Reading mutations in a nanobody designed against EutQ

The target is the ethanolamine utilization protein EutQ: MGVSLSKLISKSKTSKQAAPEKMGSTPAFKHFSKVQSEFKPPLIANENAFLGDVASSESNDPEKPISCGIYRLEKGTPLVYTYTYHEMKIILEGEFDISDETGQSVHAVAGDVFYFPKGSVITFKTNTYGLAFYTGQRKEGAA

The starting nanobody, numbered sequentially like the target, is: DVQLVESGGGLVQPGGSLRLSCAASESIASINDLAWYRQGPGEQRELVAVIIDDGKTNYADSVKGRFTISRDNAKNMVYLLMSNLRPEDTAVYYCNRQFGPPWGQGTQVTVSS

All structures and effects described here come from computational prediction, and none has been confirmed by experiment.

The first mutant carries p.Phe99Leu and p.Gly100Leu in the binder's CDR3 loop. It ranks far worse than the template, meaning the best design so far, which for now is the starting nanobody. In the template, Phe99 rests against the target's Ile44, Ala45, Tyr81 and Ala143, while Gly100 only grazes Ile44. The mutant cannot be placed reliably on EutQ, and this pair alone does not reveal which mutation is responsible.

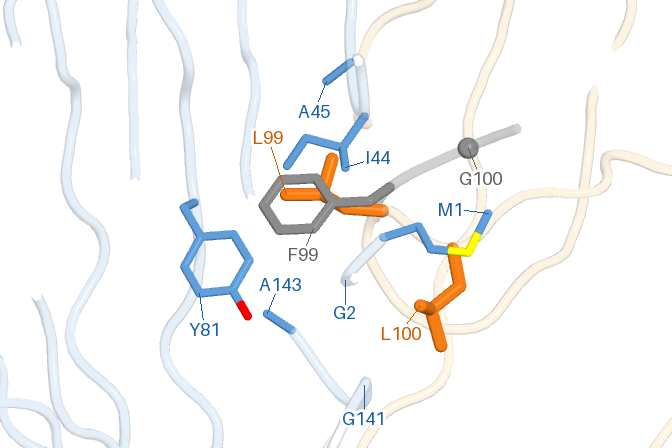
Binder mutations p.Phe99Leu and p.Gly100Leu, with old side chains in gray, new ones in orange, and target residues including Ile44, Tyr81 and Ala143 in blue. In every panel, a dashed line is a polar contact in that particular model; the text counts only contacts that most of the models share.

On its own, p.Phe99Leu leaves predicted binding about the same. Leucine keeps the contacts with the target's Ile44, Tyr81 and Ala143 and loses the one with Ala45, suggesting that this hydrophobic patch does not strictly need an aromatic partner. That points to p.Gly100Leu, alone or in combination, as the trouble in the previous mutant. The template keeps Phe99.

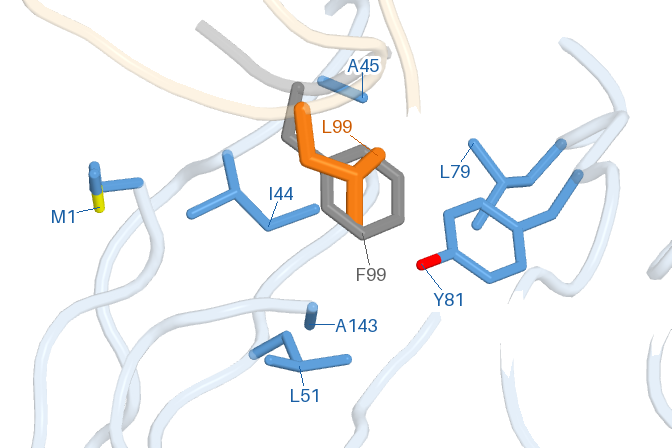
Binder mutation p.Phe99Leu beside the target's Ile44, Ala45, Leu79, Tyr81 and Ala143.

Combining p.Ile52Val in CDR2 with p.Arg97Lys in CDR3 is predicted to diminish binding. The template's Ile52 lies against the target's Thr82 and Thr84, and its Arg97 hydrogen bonds to the target backbone at Ala142 and Ala143. The mutant sits differently, and neither new residue holds a stable contact. Valine has less reach than isoleucine, and lysine lacks arginine's broad guanidinium group, so either seemingly conservative mutation could be at fault.

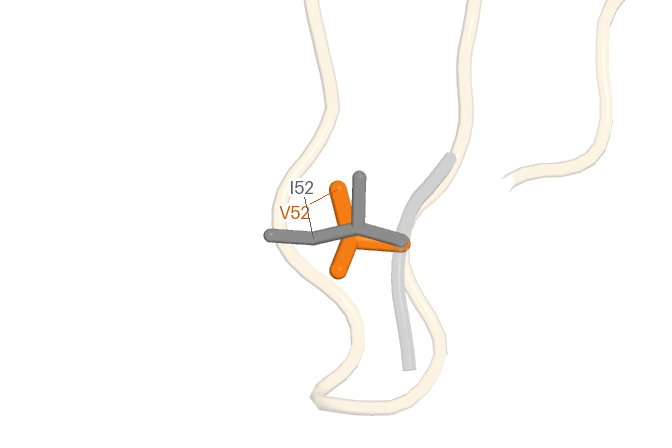
Binder mutation p.Ile52Val, with the old binder overlaid on the new pose and no target residue near enough to draw.

The mutant with p.Asp33Tyr in CDR1 and p.Gln98Thr in CDR3 ranks much worse. Originally, Asp33 touches the target's Thr84, while Gln98 lies along the target's Tyr81 and Thr82 and hydrogen bonds to the Thr82 backbone. No dependable arrangement emerges afterward. Tyrosine may be too bulky, or threonine too short to reach the strand.

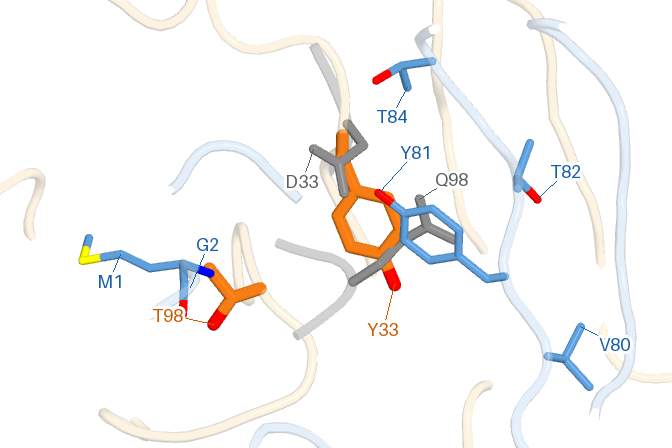
Binder mutations p.Asp33Tyr and p.Gln98Thr, overlaid on the template's pose near the target's Tyr81, Thr82 and Thr84.

In CDR2, p.Asn58Arg is predicted to diminish binding sharply. Asn58 sits against Val121 on a target strand, and with arginine the nanobody's placement becomes uncertain. A long, charged side chain plausibly fits poorly where a compact, neutral one meets a valine.

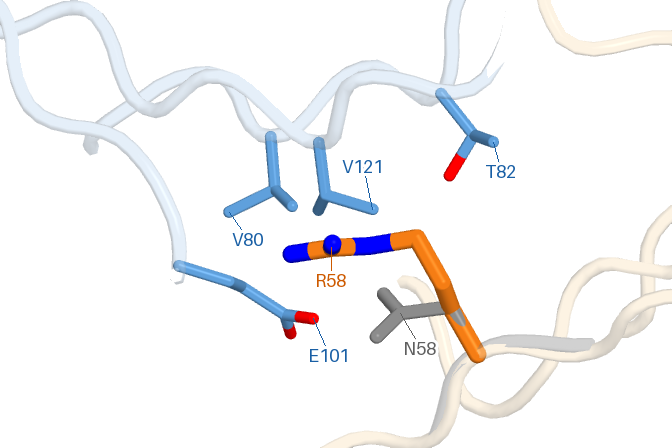
Binder mutation p.Asn58Arg, overlaid on the template's pose near the target's Val80, Thr82, Glu101 and Val121.

Pairing p.Ile52Leu with p.Phe99Leu gives a mutant that ranks far worse. It yields no trustworthy complex to inspect. Since p.Phe99Leu alone is roughly neutral, suspicion falls on p.Ile52Leu or the combination. Leucine matches isoleucine in size but branches farther from the backbone, so the fit against the target's Thr82 and Thr84 may depend on exact shape.

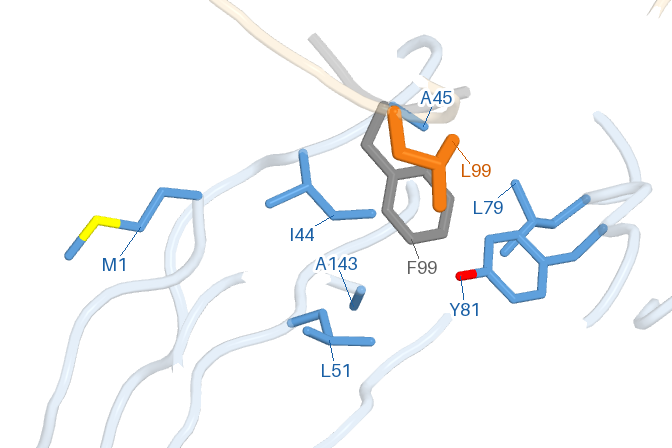
Binder mutation p.Phe99Leu in this double mutant, with the target's Ile44, Ala45, Tyr81 and Ala143.

With p.Asp33Ser and p.Arg97Lys, predicted binding is greatly diminished. The binder has no well-defined position, so the fate of Asp33's contact with the target's Thr84, and of Arg97's bonds to the end of the target chain, cannot be read. Lys97 has now appeared in two poorer mutants, but each includes another mutation that could explain the loss.

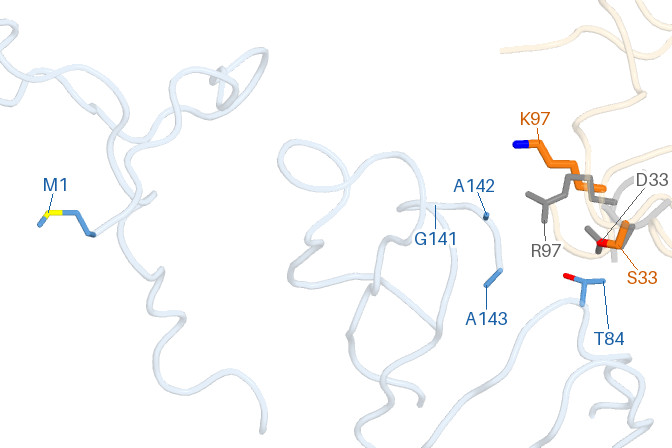
Binder mutations p.Arg97Lys and p.Asp33Ser with the target's Thr84, Ala142 and Ala143.

The single mutant p.Asn58Tyr ranks far worse than the template. An aromatic ring might in principle cover the target's Val121 better than asparagine does, yet no convincing complex results. Because tyrosine is neutral, charge cannot be the whole problem at this position. Bulk, which it shares with arginine, is a likelier cause.

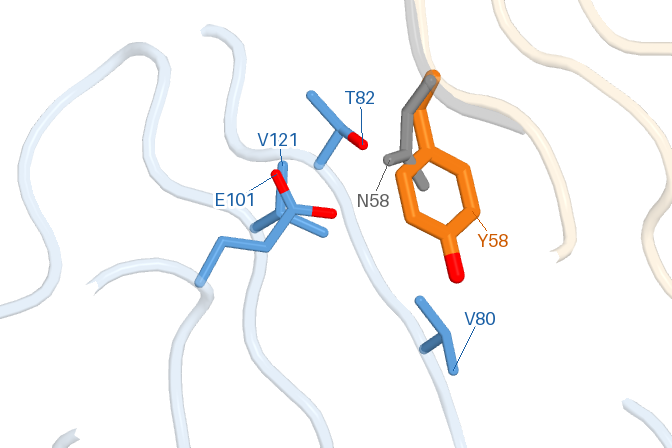
Binder mutation p.Asn58Tyr, overlaid on the template's pose beside the target's Val80, Thr82, Glu101 and Val121.

Together, p.Val50Leu in CDR2 and p.Gly100Ser in CDR3 are predicted to diminish binding severely. In the template, Val50 just brushes the target's Thr82, as Gly100 does the target's Ile44, and the mutant lacks a reliable docking position. Both mutations add volume, so a light contact may not mean spare room, although their effects cannot be separated.

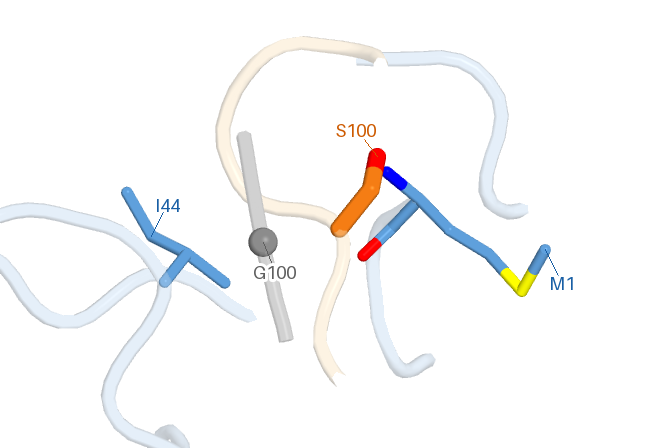
Binder mutation p.Gly100Ser, overlaid on the template's pose near the target's Met1 and Ile44.

A mutant bearing p.Ile52Asp and p.Gly100Leu ranks much worse. Its orientation on EutQ is unresolved. Aspartate puts a charge where isoleucine's hydrocarbon meets the target's Thr82 and Thr84, and burying an unpaired charge is usually costly. Leu100 is already suspect, however, so the loss cannot be assigned to aspartate.

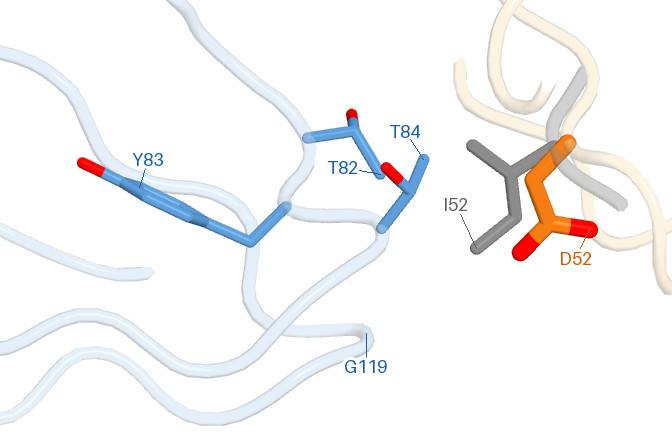
Binder mutation p.Ile52Asp, overlaid on the template's pose with the target's Thr82, Tyr83, Thr84 and Gly119.

The CDR2 mutation p.Asp53Arg is predicted to diminish binding greatly. Asp53 forms a salt bridge with Lys118 in a target loop, and the mutant finds no clear placement. The likely reason is that reversing the charge turns attraction into repulsion, with arginine's extra length perhaps contributing.

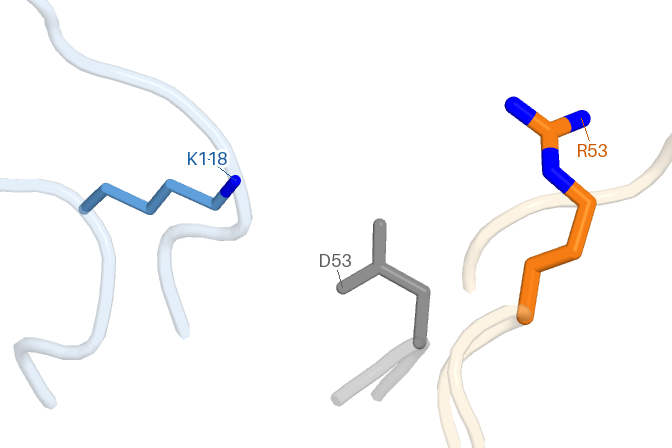
Binder mutation p.Asp53Arg next to the target's Lys118.

Introducing p.Asn58Phe makes the design rank far worse. Phenylalanine offers the target's Val121 a purely hydrophobic partner in place of asparagine, but the modelled complex is unreliable. Charged, polar aromatic and nonpolar replacements now share the same outcome. All are larger than asparagine, which suggests a size limit, though a need for the amide itself would fit too.

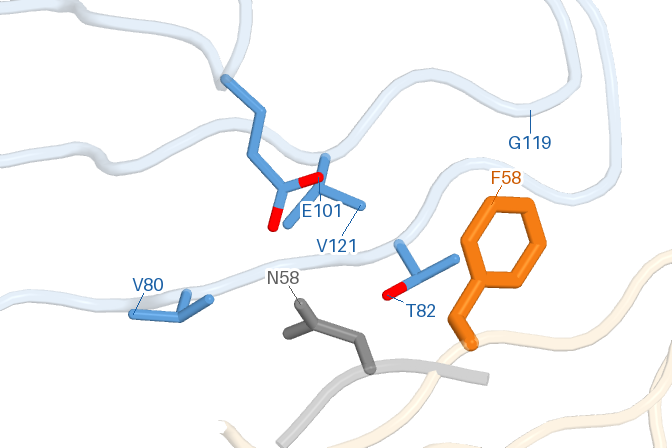
Binder mutation p.Asn58Phe with the target's Val80, Thr82, Glu101, Gly119 and Val121.

For p.Gly100Tyr, the prediction is sharply diminished binding. Glycine's glancing contact with the target's Ile44 gives way to a complex with no dependable geometry, and here the loss traces to binder position 100 alone. Every mutant so far that replaces this glycine fares badly, perhaps because a side chain has no room or because CDR3 needs glycine's backbone freedom. The starting nanobody is still the template.

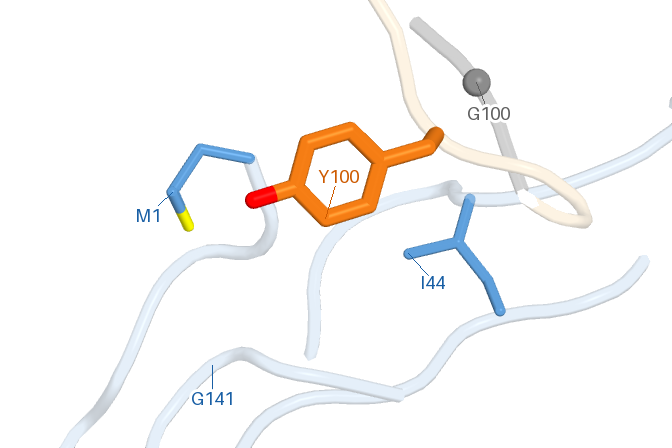
Binder mutation p.Gly100Tyr with the target's Met1, Ile44 and Gly141.

Combining p.Asn32Pro in CDR1 with p.Lys56Arg in CDR2 is predicted to boost binding. Pro32 touches the target's Thr84, as asparagine does. Arg56 retains lysine's contact with the target's Gly119 and adds a hydrogen bond to the backbone of neighboring Lys118. Guanidinium is a good donor to backbone carbonyls, and proline may stiffen CDR1, so either or both could explain the gain. This mutant becomes the template.

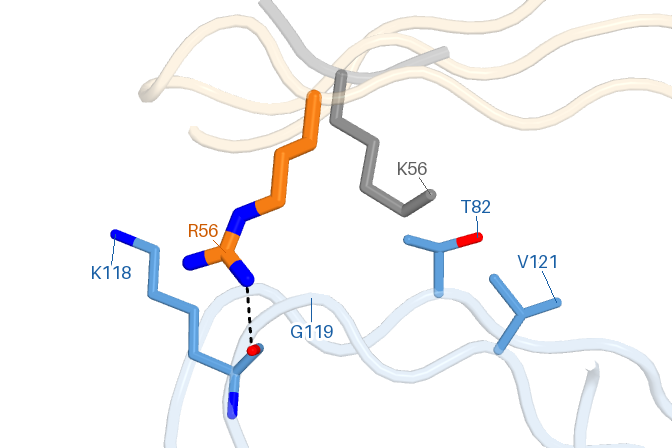
Binder mutation p.Lys56Arg with the target's Thr82, Lys118, Gly119 and Val121.

On that template, the CDR3 mutant p.Pro101Gln ranks better. Neither proline nor glutamine makes a lasting contact with EutQ, so direct contacts do not explain the result. Elsewhere, the binder's Arg97 gains a hydrogen bond to the target's Ala143 backbone, a bond also seen in the starting design. Removing proline's constraint may let the loop settle more favorably. The mutation is carried into the template.

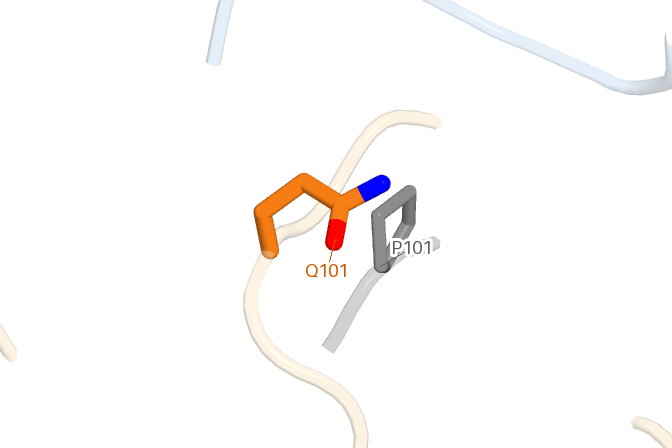
Binder mutation p.Pro101Gln, with no target residue close enough to draw.

Against the updated template, p.Arg97Gly is predicted to diminish binding steeply. Glycine has no side chain to hydrogen bond with the target backbone at Ala142 and Ala143, and the mutant cannot be positioned with confidence. Loss of those bonds is a plausible cause, possibly compounded by a floppier CDR3. Arg97 stays.

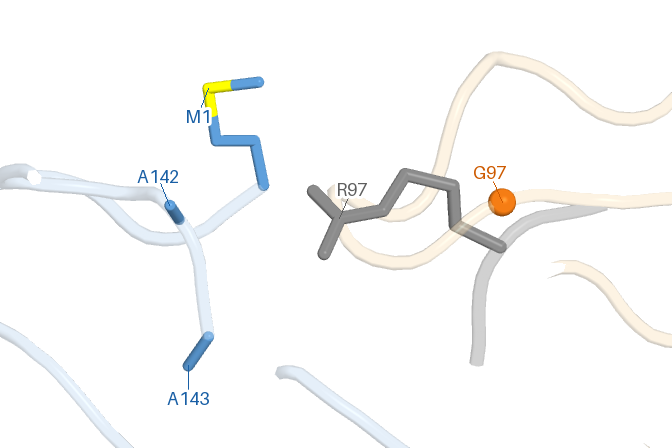
Binder mutation p.Arg97Gly, overlaid on the template's pose near the target's Met1, Ala142 and Ala143.

The mutant carrying p.Asp33Glu and p.Asp53Ala ranks far worse, leaving the template unchanged. Glutamate keeps the charge but lengthens the side chain beside the target's Thr84, while alanine cannot form the salt bridge to the target's Lys118. No credible placement remains. Loss of the bridge would agree with the p.Asp53Arg result, but glutamate may share the blame.

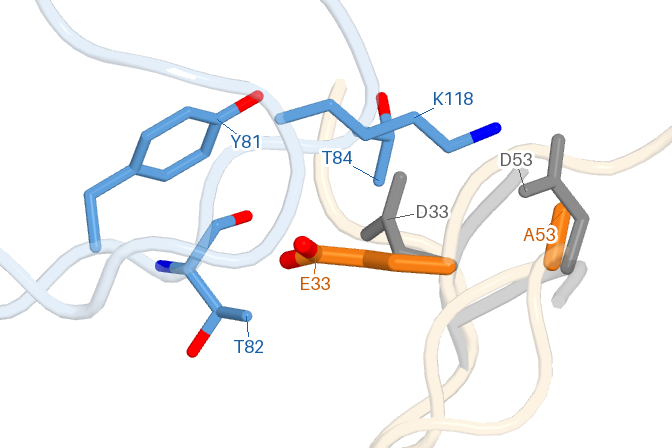
Binder mutations p.Asp33Glu and p.Asp53Ala, overlaid on the template's pose with the target's Tyr81, Thr82, Thr84 and Lys118.

The best design overall carries p.Asn32Pro, p.Lys56Arg and p.Pro101Gln. It ranks far better than the starting nanobody, and its interface is predicted with moderate confidence.

Its sequence is: DVQLVESGGGLVQPGGSLRLSCAASESIASIPDLAWYRQGPGEQRELVAVIIDDGRTNYADSVKGRFTISRDNAKNMVYLLMSNLRPEDTAVYYCNRQFGQPWGQGTQVTVSS

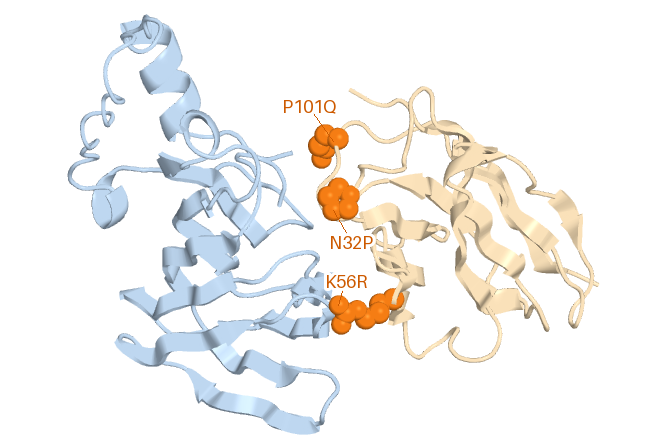
The whole final complex, with EutQ in pale blue, the binder in pale orange, and the side chains from p.Asn32Pro, p.Lys56Arg and p.Pro101Gln as orange spheres.

The predictions favor a binder whose CDR3 combines hydrophobic packing with hydrogen bonds to EutQ's backbone. Position 99 suits a sizable nonpolar side chain: phenylalanine covers the target's Ile44, Ala45, Leu79, Tyr81 and Ala143 in the final model, and leucine serves about as well in the starting design. Arginine is favored at 97, where it reaches the target backbone at Ala142 and Ala143. Gln98 lies along the target's Tyr81 and Thr82 and bonds to that strand, although its contribution is never isolated. Behind these residues, the loop does best with glycine at 100 and glutamine rather than proline at 101.

In CDR2, the favored pattern is an acidic residue at 53 facing the target's Lys118, a compact asparagine at 58 against the target's Val121, and probably isoleucine at 52, which ends up against the target's Thr84 and Lys118. Arg56, bonded to that lysine's backbone, and CDR1's Pro32 are supported only as a pair. The binder's Asp33 and Val50 touch the target's Thr84 and Thr82, respectively, and seem safest retained, though they change only in double mutants. The final model also shows untested framework contacts: a hydrogen bond from Gln44 to the target's Thr77 and a salt bridge from Lys64 to the target's Glu101.

The predictions argue against bulky residues at binder position 58, a positive charge at 53, replacing Gly100 and stripping the side chain from Arg97. They also suggest caution with conservative swaps at 52 and 97. What they favor is keeping the close-fitting residues and the salt bridge to the target's Lys118 intact while adjusting the loop positions around them.